# Substitutions in a minibinder against a conjugal transfer Dtr protein

The target is a conjugal transfer protein of the Dtr system from Hyphomicrobiales, or possibly one domain of it: MEREFQAARSAERRKDAHEKIQLGGLVAKAGLRDEDKAVLLGLLVEGFETLKISEARERYRQRGKAIFEDDRKAASASDRADGDDDRRVLDTTGW

The starting design is a 64-residue minibinder: SLPLVEFKSSREMLDYIAQNMSEFKDEDEAYEFLFMMLVKNGFFNEYIEETLREFDRIVDKHFN

Computed backbone of the complex, before any changes:
């Protein structure tokens, strides 16, 4: 009985934590973790206006995908640079 | 308090946190620490949702 109340509370706060972590992670990945907050907000508001243009939105999507792909490729190159056999690492290890 | 430590992989980071869950008073503190560790280690990638789901299981094992 008490476990059900705790589970419901935990699930709600967990969803919030996931959303915050994912958004904060993107800001950090973009190199903006320590940016002045007013500058960051201004950048994001201008970005919001730019995203109304579908060609710009698609360019940003492709840029983000390429960054994720480059991170995965860099992780594989790091394994190879350690003198190991050429192998593919598809996991999230070693960003 | 639990120190922020660098690891070579997200697996090692999750293992470290899992071994130290008693340091957190509740789930909120655990997720806050995970975020700080993800930032310190640079472990944000396109598989972050899978990492978060694995952490959900670690949290459930300890608190539930």
């Amino acid at each position: 009985m008490e476990r059900e109340f705790q589970a419901a509370r935990s699930a709600e706060r967990r969803k919030d934590a996931h959303e915050k972590i994912q958004l904060g992670g993107l800001v950090a990945k973009a190199g903006l973790r320590d940016e002045d907050k007013a500058v960051l907000l201004g950048l994001l508001v201008e970005g919001f206006e730019t995203l109304k243009i579908s060609e710009a939105r698609e360019r940003y999507r492709q840029r983000g995908k390429a960054i994720f792909e480059d991170d995965r490729k860099a992780a594989s190159a790091s394994d190879r640079a350690d003198g190991d056999d050429d192998r593919r690492v598809l996991d999230t290890t070693g960003w | 308090s639990l120190p922020l430590v660098e690891f070579k992989s997200s697996r090692e980071m999750l293992d470290y946190i899992a071994q130290n869950m008693s340091e957190f008073k509740d789930e909120d503190e655990a997720y806050e620490f995970l975020f700080m560790m993800l930032v310190k280690n640079g472990f944000f990638n396109e598989y972050i949702e899978e990492t978060l789901r694995e952490f959900d299981r670690i949290v459930d094992k300890h608190f539930n």

The site is largely helical. At its center, the target's Ala17, Ile21, Gly24, Gly25 and Ala28 form a nonpolar strip, covered by the binder's Tyr31, Phe35 and Val39 from helix 2 and Phe44 from the following loop. From helix 3, binder Ile48 meets target Gln22, and binder Leu52 meets target His18, Ile21 and Gln22.

Charged residues surround this center. The binder's Glu27, Asp56 and Asp60 form salt bridges with target Arg14, while its Asp28 and Glu46 pair with target Arg13 and Arg72, respectively.

All structures and binding outcomes described here, however plausible, are computed predictions and have not been measured. Each mutant is built on and compared with the reference, meaning the best design so far, which is initially the starting design.

## Glu6Pro

The predicted effect of Glu6Pro on binding is about neutral. Position 6 lies in a loop near the binder's N-terminus, and neither glutamate nor proline makes lasting contact with the target there. The loop appears to tolerate losing a charge and gaining a stiffer backbone. The starting design remains the reference.

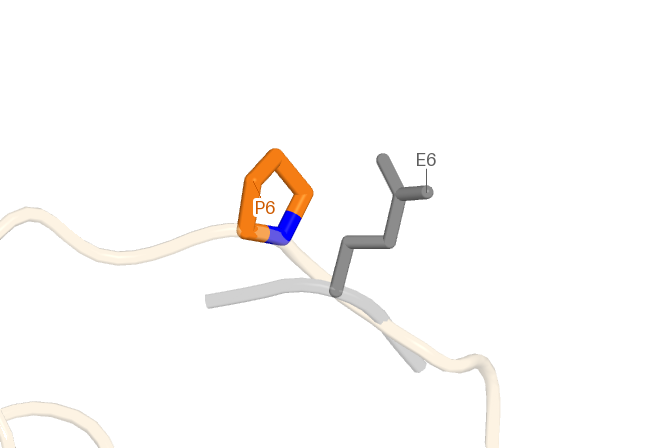
Glu6Pro, with the old side chain in gray and the new one in orange; target residues are blue in close-ups, but none is near enough to appear here. Here and below, any dashes link polar atoms that lie close in one sampled model; the text counts only contacts that most of the models share.

## Tyr47Val

Following Tyr47Val, the binder is predicted to bind the target more weakly. Tyr47, in the loop between binder helices 2 and 3, rests against target Arg72, whereas valine finds no stable partner. The binder shifts, separating its Tyr31 from target Ile21 and its Ile48 from target Gln22. A short, branched side chain may be unable to hold this loop in place as the aromatic ring does. Tyr47 stays.

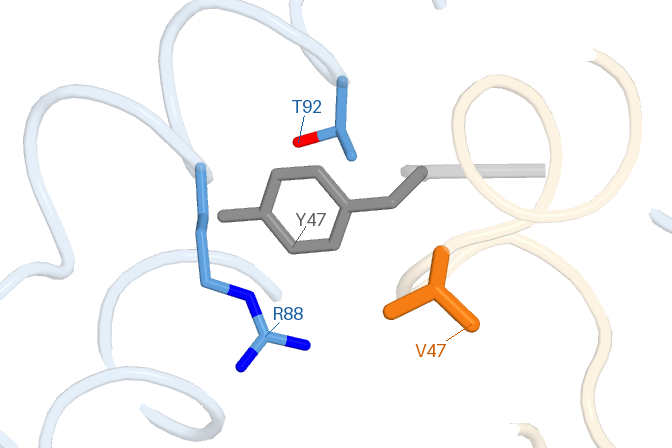
Tyr47Val, with the old binder superimposed on the new pose and target Arg88 and Thr92 shown.

## Tyr31Leu/Phe44Tyr

Judged against the reference, Tyr31Leu/Phe44Tyr confers greatly diminished predicted binding. In the reference, binder Tyr31 hydrogen-bonds to target Arg14 and lies against Arg14, Ala17 and Ile21. Binder Phe44 covers target Ile21, Gly25 and Trp95 and makes a backbone hydrogen bond to Lys29.

The mutant cannot be placed reliably on the target, so its contacts are unknown. Leucine lacks the ring and hydroxyl of Tyr31, while tyrosine at 44 brings a hydroxyl toward a mostly nonpolar surface. Either change could be responsible, and neither is kept.

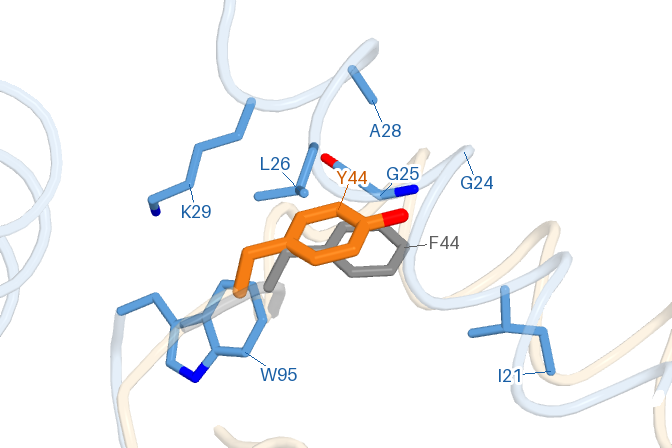
Phe44Tyr, with the mutant superimposed on the earlier pose, among target Ile21, Gly24, Gly25, Leu26, Ala28, Lys29 and Trp95.

## Met36Glu

In terms of predicted binding, Met36Glu is an improvement over the reference. Met36, on binder helix 2, has no persistent contact with the target, but glutamate forms a salt bridge with target Arg33. The gain plausibly comes from pairing a positive charge at the edge of the site without giving up a residue that covers the nonpolar strip. This mutant becomes the reference.

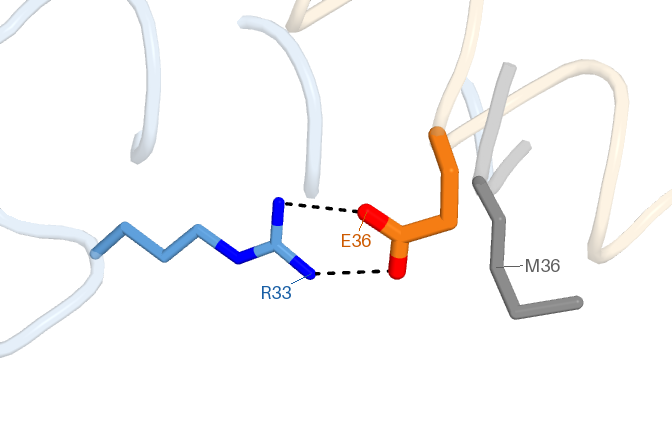
Met36Glu beside target Arg33.

## Asn45Trp/Asp56Thr

The modelled affinity of the Asn45Trp/Asp56Thr mutant sinks far below that of the reference. In the binder's loop, Asn45 only grazes target Phe68, while tryptophan spreads over target Gly25, Leu26 and Phe68. On binder helix 3, threonine preserves Asp56's contact with target Arg14 and its hydrogen bond to His18, but cannot form the salt bridge to Arg14.

The binder also moves. Its Tyr31 trades a hydrogen bond to target Arg14 for packing and a hydrogen bond with His18, its Asp28 loses the salt bridge to target Arg13, and its Phe44 leaves target Gly25. The tryptophan may crowd Phe44, the missing charge may matter, or both. The pair is dropped.

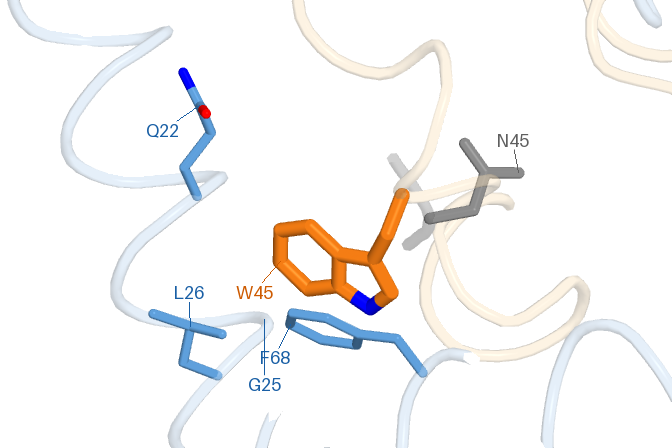
Asn45Trp with target Gln22, Gly25, Leu26 and Phe68.

## Val5Pro/Glu49Pro

Computed affinity after Val5Pro/Glu49Pro stands below that of the reference. Binder loop position 5 has no stable target contact before or after, and position 49 in helix 3 just brushes target Gln22 in both designs. Nearby, binder Glu46 loses its contact with target Phe68. Proline restricts the backbone and removes an amide hydrogen, so it may disturb the start of helix 3, though an effect from position 5 cannot be excluded. Neither proline is kept.

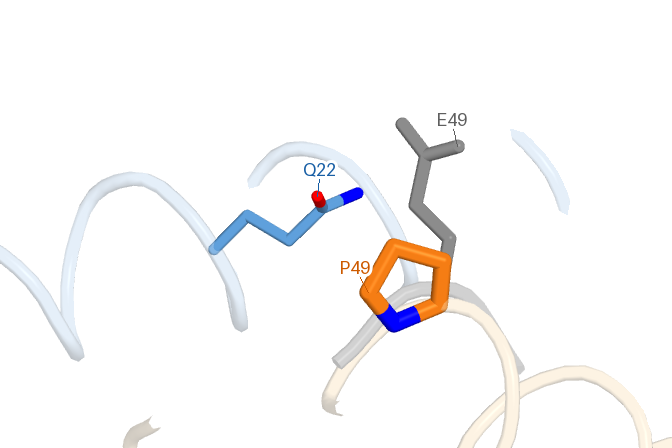
Glu49Pro beside target Gln22.

## Asp56Trp

The predicted effect of Asp56Trp is strongly unfavorable for binding. Binder Asp56 sits against target Arg14, forms a salt bridge with it and hydrogen-bonds to His18. With tryptophan, no dependable bound arrangement emerges. A bulky, neutral ring probably fits poorly where a small carboxylate satisfies both polar neighbors. Asp56 is retained.

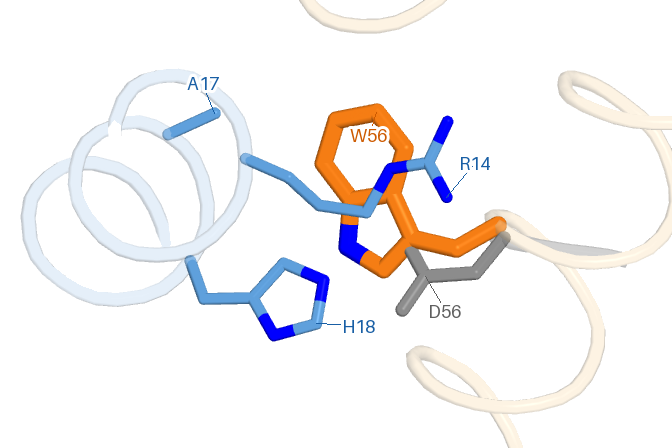
Asp56Trp, with the mutant superimposed on the earlier pose, beside target Arg14, Ala17 and His18.

## Leu52Asn

Following Leu52Asn, the binder is expected to bind far more weakly. Leu52, on binder helix 3, nestles against target His18, Ile21 and Gln22, whereas the mutant's position on the target is uncertain. Asparagine is broadly similar in shape but smaller and polar, which suggests that this spot depends on hydrophobic packing. The reference is unchanged.

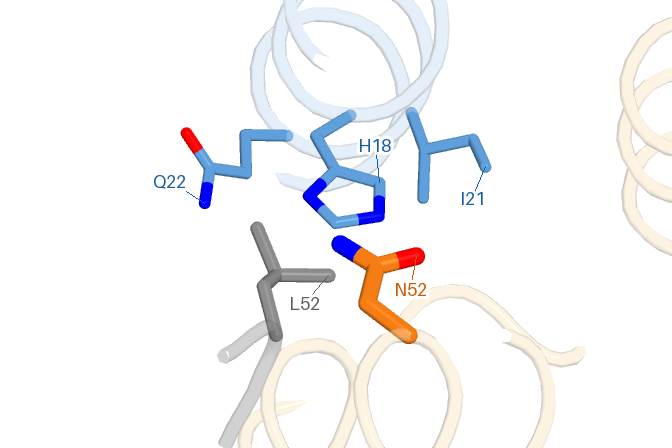
Leu52Asn with target His18, Ile21 and Gln22.

## Tyr47Ile

Compared with the reference, Tyr47Ile confers sharply diminished binding in the prediction. The binder's loop loses the contact between Tyr47 and target Arg72, and isoleucine establishes none in its place. As the binder shifts, its Asp28 loses the salt bridge to target Arg13 and its Phe44 loses the backbone hydrogen bond to target Lys29. Together with the valine result, this suggests that hydrophobicity is not enough at position 47 and that β-branched side chains suit it poorly. Tyrosine is kept.

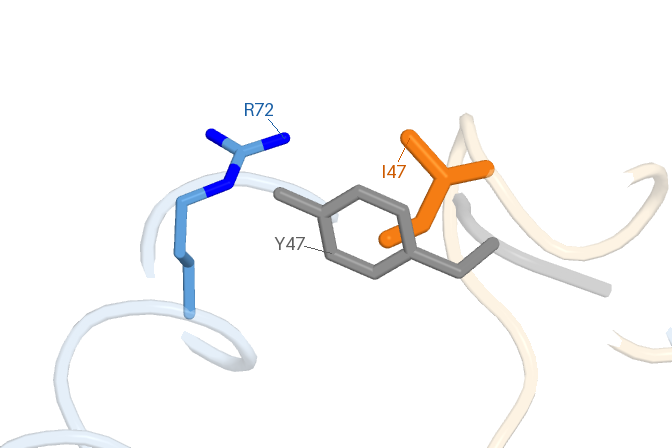
Tyr47Ile near target Arg72.

## Glu36Met/Tyr47Ser

For predicted binding, Glu36Met/Tyr47Ser is a step backward from the reference. Restoring methionine at binder position 36 removes the salt bridge to target Arg33, serine at 47 gives up the contact with target Arg72, and the binder settles differently. The earlier Met36Glu result implies that the reversion contributes, but the serine's share cannot be separated. Neither is carried forward.

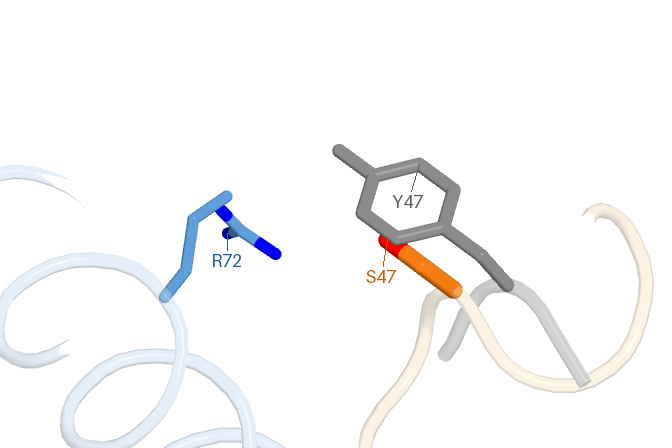
Tyr47Ser near target Arg72.

## Val39Glu/Asn64Gln

The affinity of the Val39Glu/Asn64Gln mutant is predicted to fall below that of the reference. Val39, on binder helix 2, makes only glancing contact with target Ala28 and Arg33 in the reference. Glutamate lies against both and adds a salt bridge to Arg33. At the binder's C-terminus, glutamine loses Asn64's faint contact with target Arg14.

The binder moves, and its Asp28 no longer pairs with target Arg13. Since binder Glu36 already engages target Arg33 in the reference, another acid there may offer too little to offset that loss, although Asn64Gln could also contribute. Both substitutions are dropped.

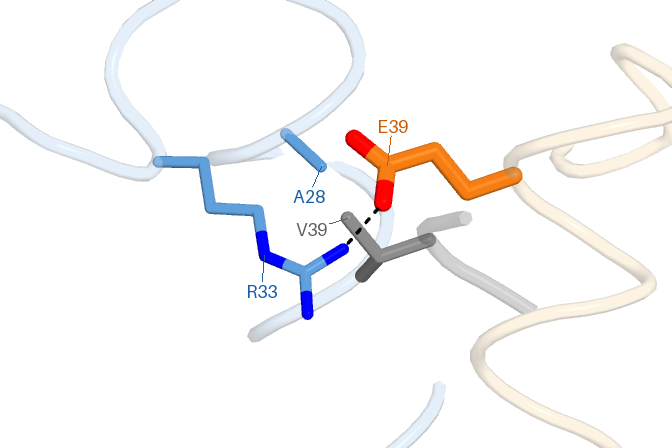
Val39Glu with target Ala28 and Arg33.

## Ser10Val/Asp15Glu

Predicted affinity after Ser10Val/Asp15Glu stands above that of the reference. Both positions are on binder helix 1. Ser10 has no lasting target contact, but valine offers a nonpolar surface to target Trp95. Position 15 has no regular partner with either acid. The binder's placement changes, and its Lys8 gains a salt bridge to target Asp82.

These new contacts with the target's C-terminal region may explain the gain, but neither substitution is tested alone. Both enter the new reference.

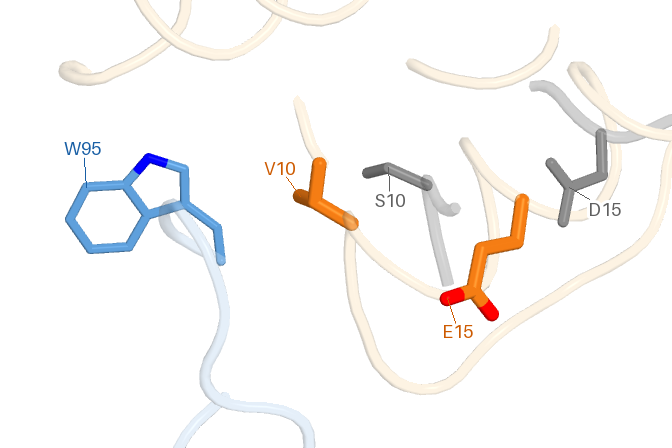
Ser10Val/Asp15Glu with target Trp95.

## Val10Ala/Asn64Gln

The computed effect of Val10Ala/Asn64Gln is unfavorable for binding. Alanine at binder position 10 still meets target Trp95, while glutamine at 64 again loses the light contact with target Arg14. Elsewhere, binder Arg11 comes to rest on target Trp95, and binder Glu46 parts from target Phe68. Alanine may bury less surface than valine, but Asn64Gln has now appeared twice in mutants that fare worse, so the cause remains open. The reference keeps Val10 and Asn64.

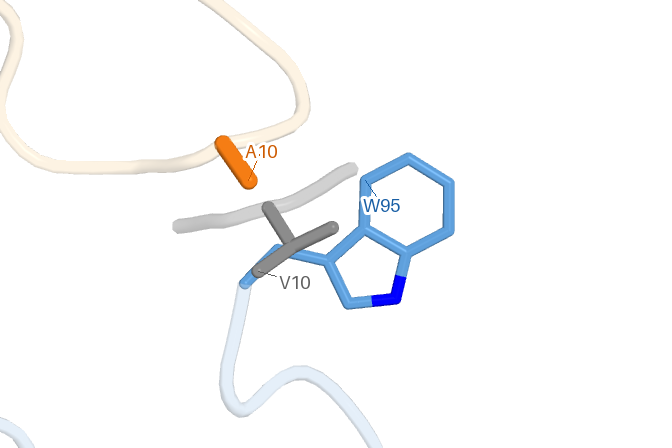
Val10Ala beside target Trp95.

## Phe35Tyr/Tyr47Phe

Following Phe35Tyr/Tyr47Phe, the binder is modelled as binding more weakly. Tyrosine at binder position 35 maintains the contacts with target Ile21 and Gly24 and adds a hydrogen bond to the Gly24 backbone. Binder Tyr47 leans on target Trp95 in the current reference, whereas phenylalanine only skims target Arg72.

The hydroxyl added at 35 may cost more to remove from water than its hydrogen bond returns, or the hydroxyl removed at 47 may help position the loop. This mutant cannot distinguish the two, and it is set aside.

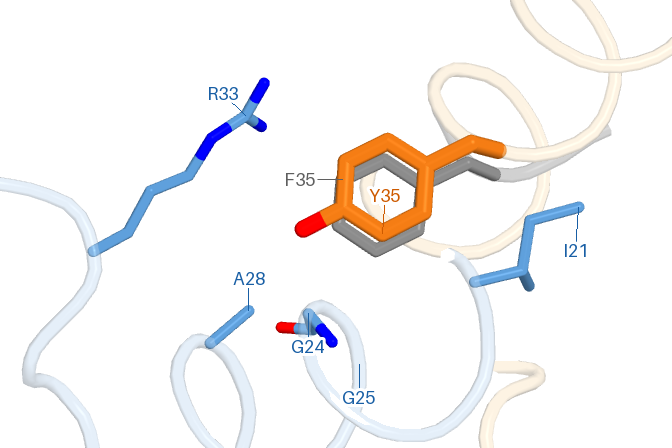
Phe35Tyr with target Ile21, Gly24, Gly25, Ala28 and Arg33.

## Glu6Pro/Phe43Leu

In terms of computed binding, Glu6Pro/Phe43Leu improves on the reference. Neither of these binder loop positions holds a stable target contact in the reference or the mutant, but binder Val39 now sits firmly against target Ala28. Glu6Pro alone is about neutral in the starting design, which hints at an indirect effect of Phe43Leu or of the combination. The contacts do not show how it arises. Both substitutions are carried forward.

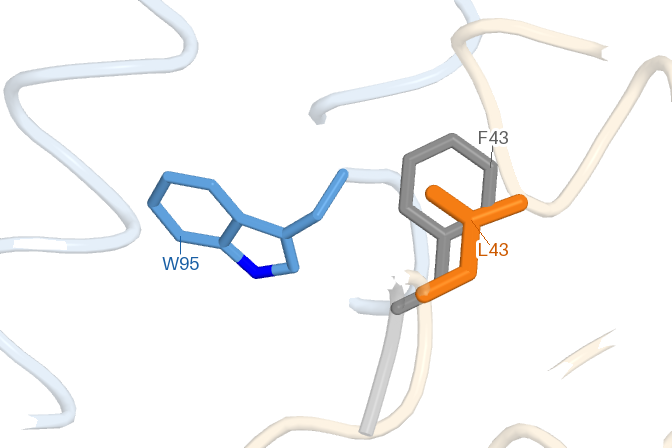
Phe43Leu with target Trp95.

## Phe35Ile

The predicted affinity of the Phe35Ile mutant drops far below that of the reference. Phe35, on binder helix 2, lies over target Ile21 and Gly24, and with isoleucine there is no trustworthy model of the complex. Glycine leaves the target's helical backbone exposed, and a flat ring can probably cover it in a way that a shorter, branched side chain cannot. Phe35 stays.

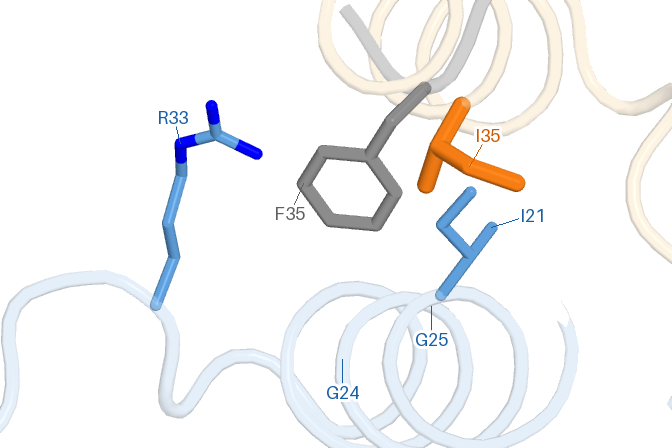
Phe35Ile with target Ile21, Gly24, Gly25 and Arg33.

## The final design and what the target wants

The best design overall carries Glu6Pro/Ser10Val/Asp15Glu/Met36Glu/Phe43Leu: SLPLVPFKSVREMLEYIAQNMSEFKDEDEAYEFLFEMLVKNGLFNEYIEETLREFDRIVDKHFN

Its interface is modelled with confidence, and it is predicted to bind far better than the starting design.

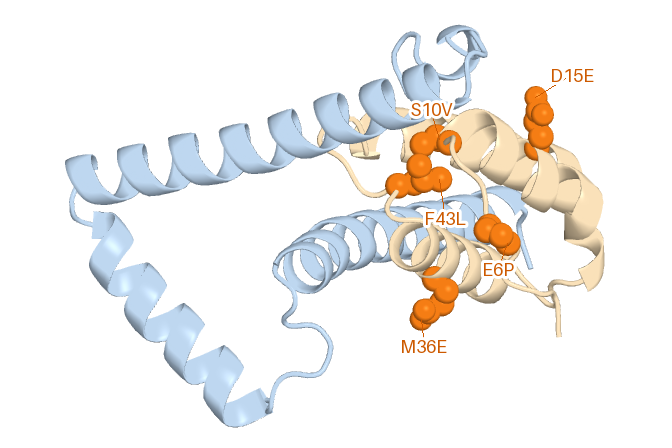
The whole final complex, with the target in pale blue, the binder in pale orange and the side chains that differ from the start as orange spheres.

The predictions favor a hydrophobic center built around target Ile21, Gly24 and Gly25. The clearest preferences in the binder are an aromatic ring at 35 and a nonpolar side chain such as leucine at 52. Binder Tyr31, Val39, Phe44 and Ile48 complete this surface, although Tyr31 and Phe44 are only changed together and Ile48 is untested.

Around that center, the predictions favor acids facing the target's arginines: binder Glu27, Asp56 and Asp60 at Arg14, Glu36 at Arg33, and Glu46 at Arg72. Binder Lys8 adds a salt bridge to target Asp82. The binder pairs Val10/Glu15 and Pro6/Leu43 are also favored. Tyrosine remains the preferred residue at binder position 47, even though it has no steady contact in the final model.

The predictions argue against isoleucine at binder position 35, a polar residue like asparagine at 52, a bulky neutral residue at 56 and β-branched residues at 47. Tryptophan at 45, proline at 49 and glutamate at 39 are suspect, on evidence from paired substitutions only. An added contact is best judged across the whole interface, since several mutants gain one locally and still lose predicted affinity.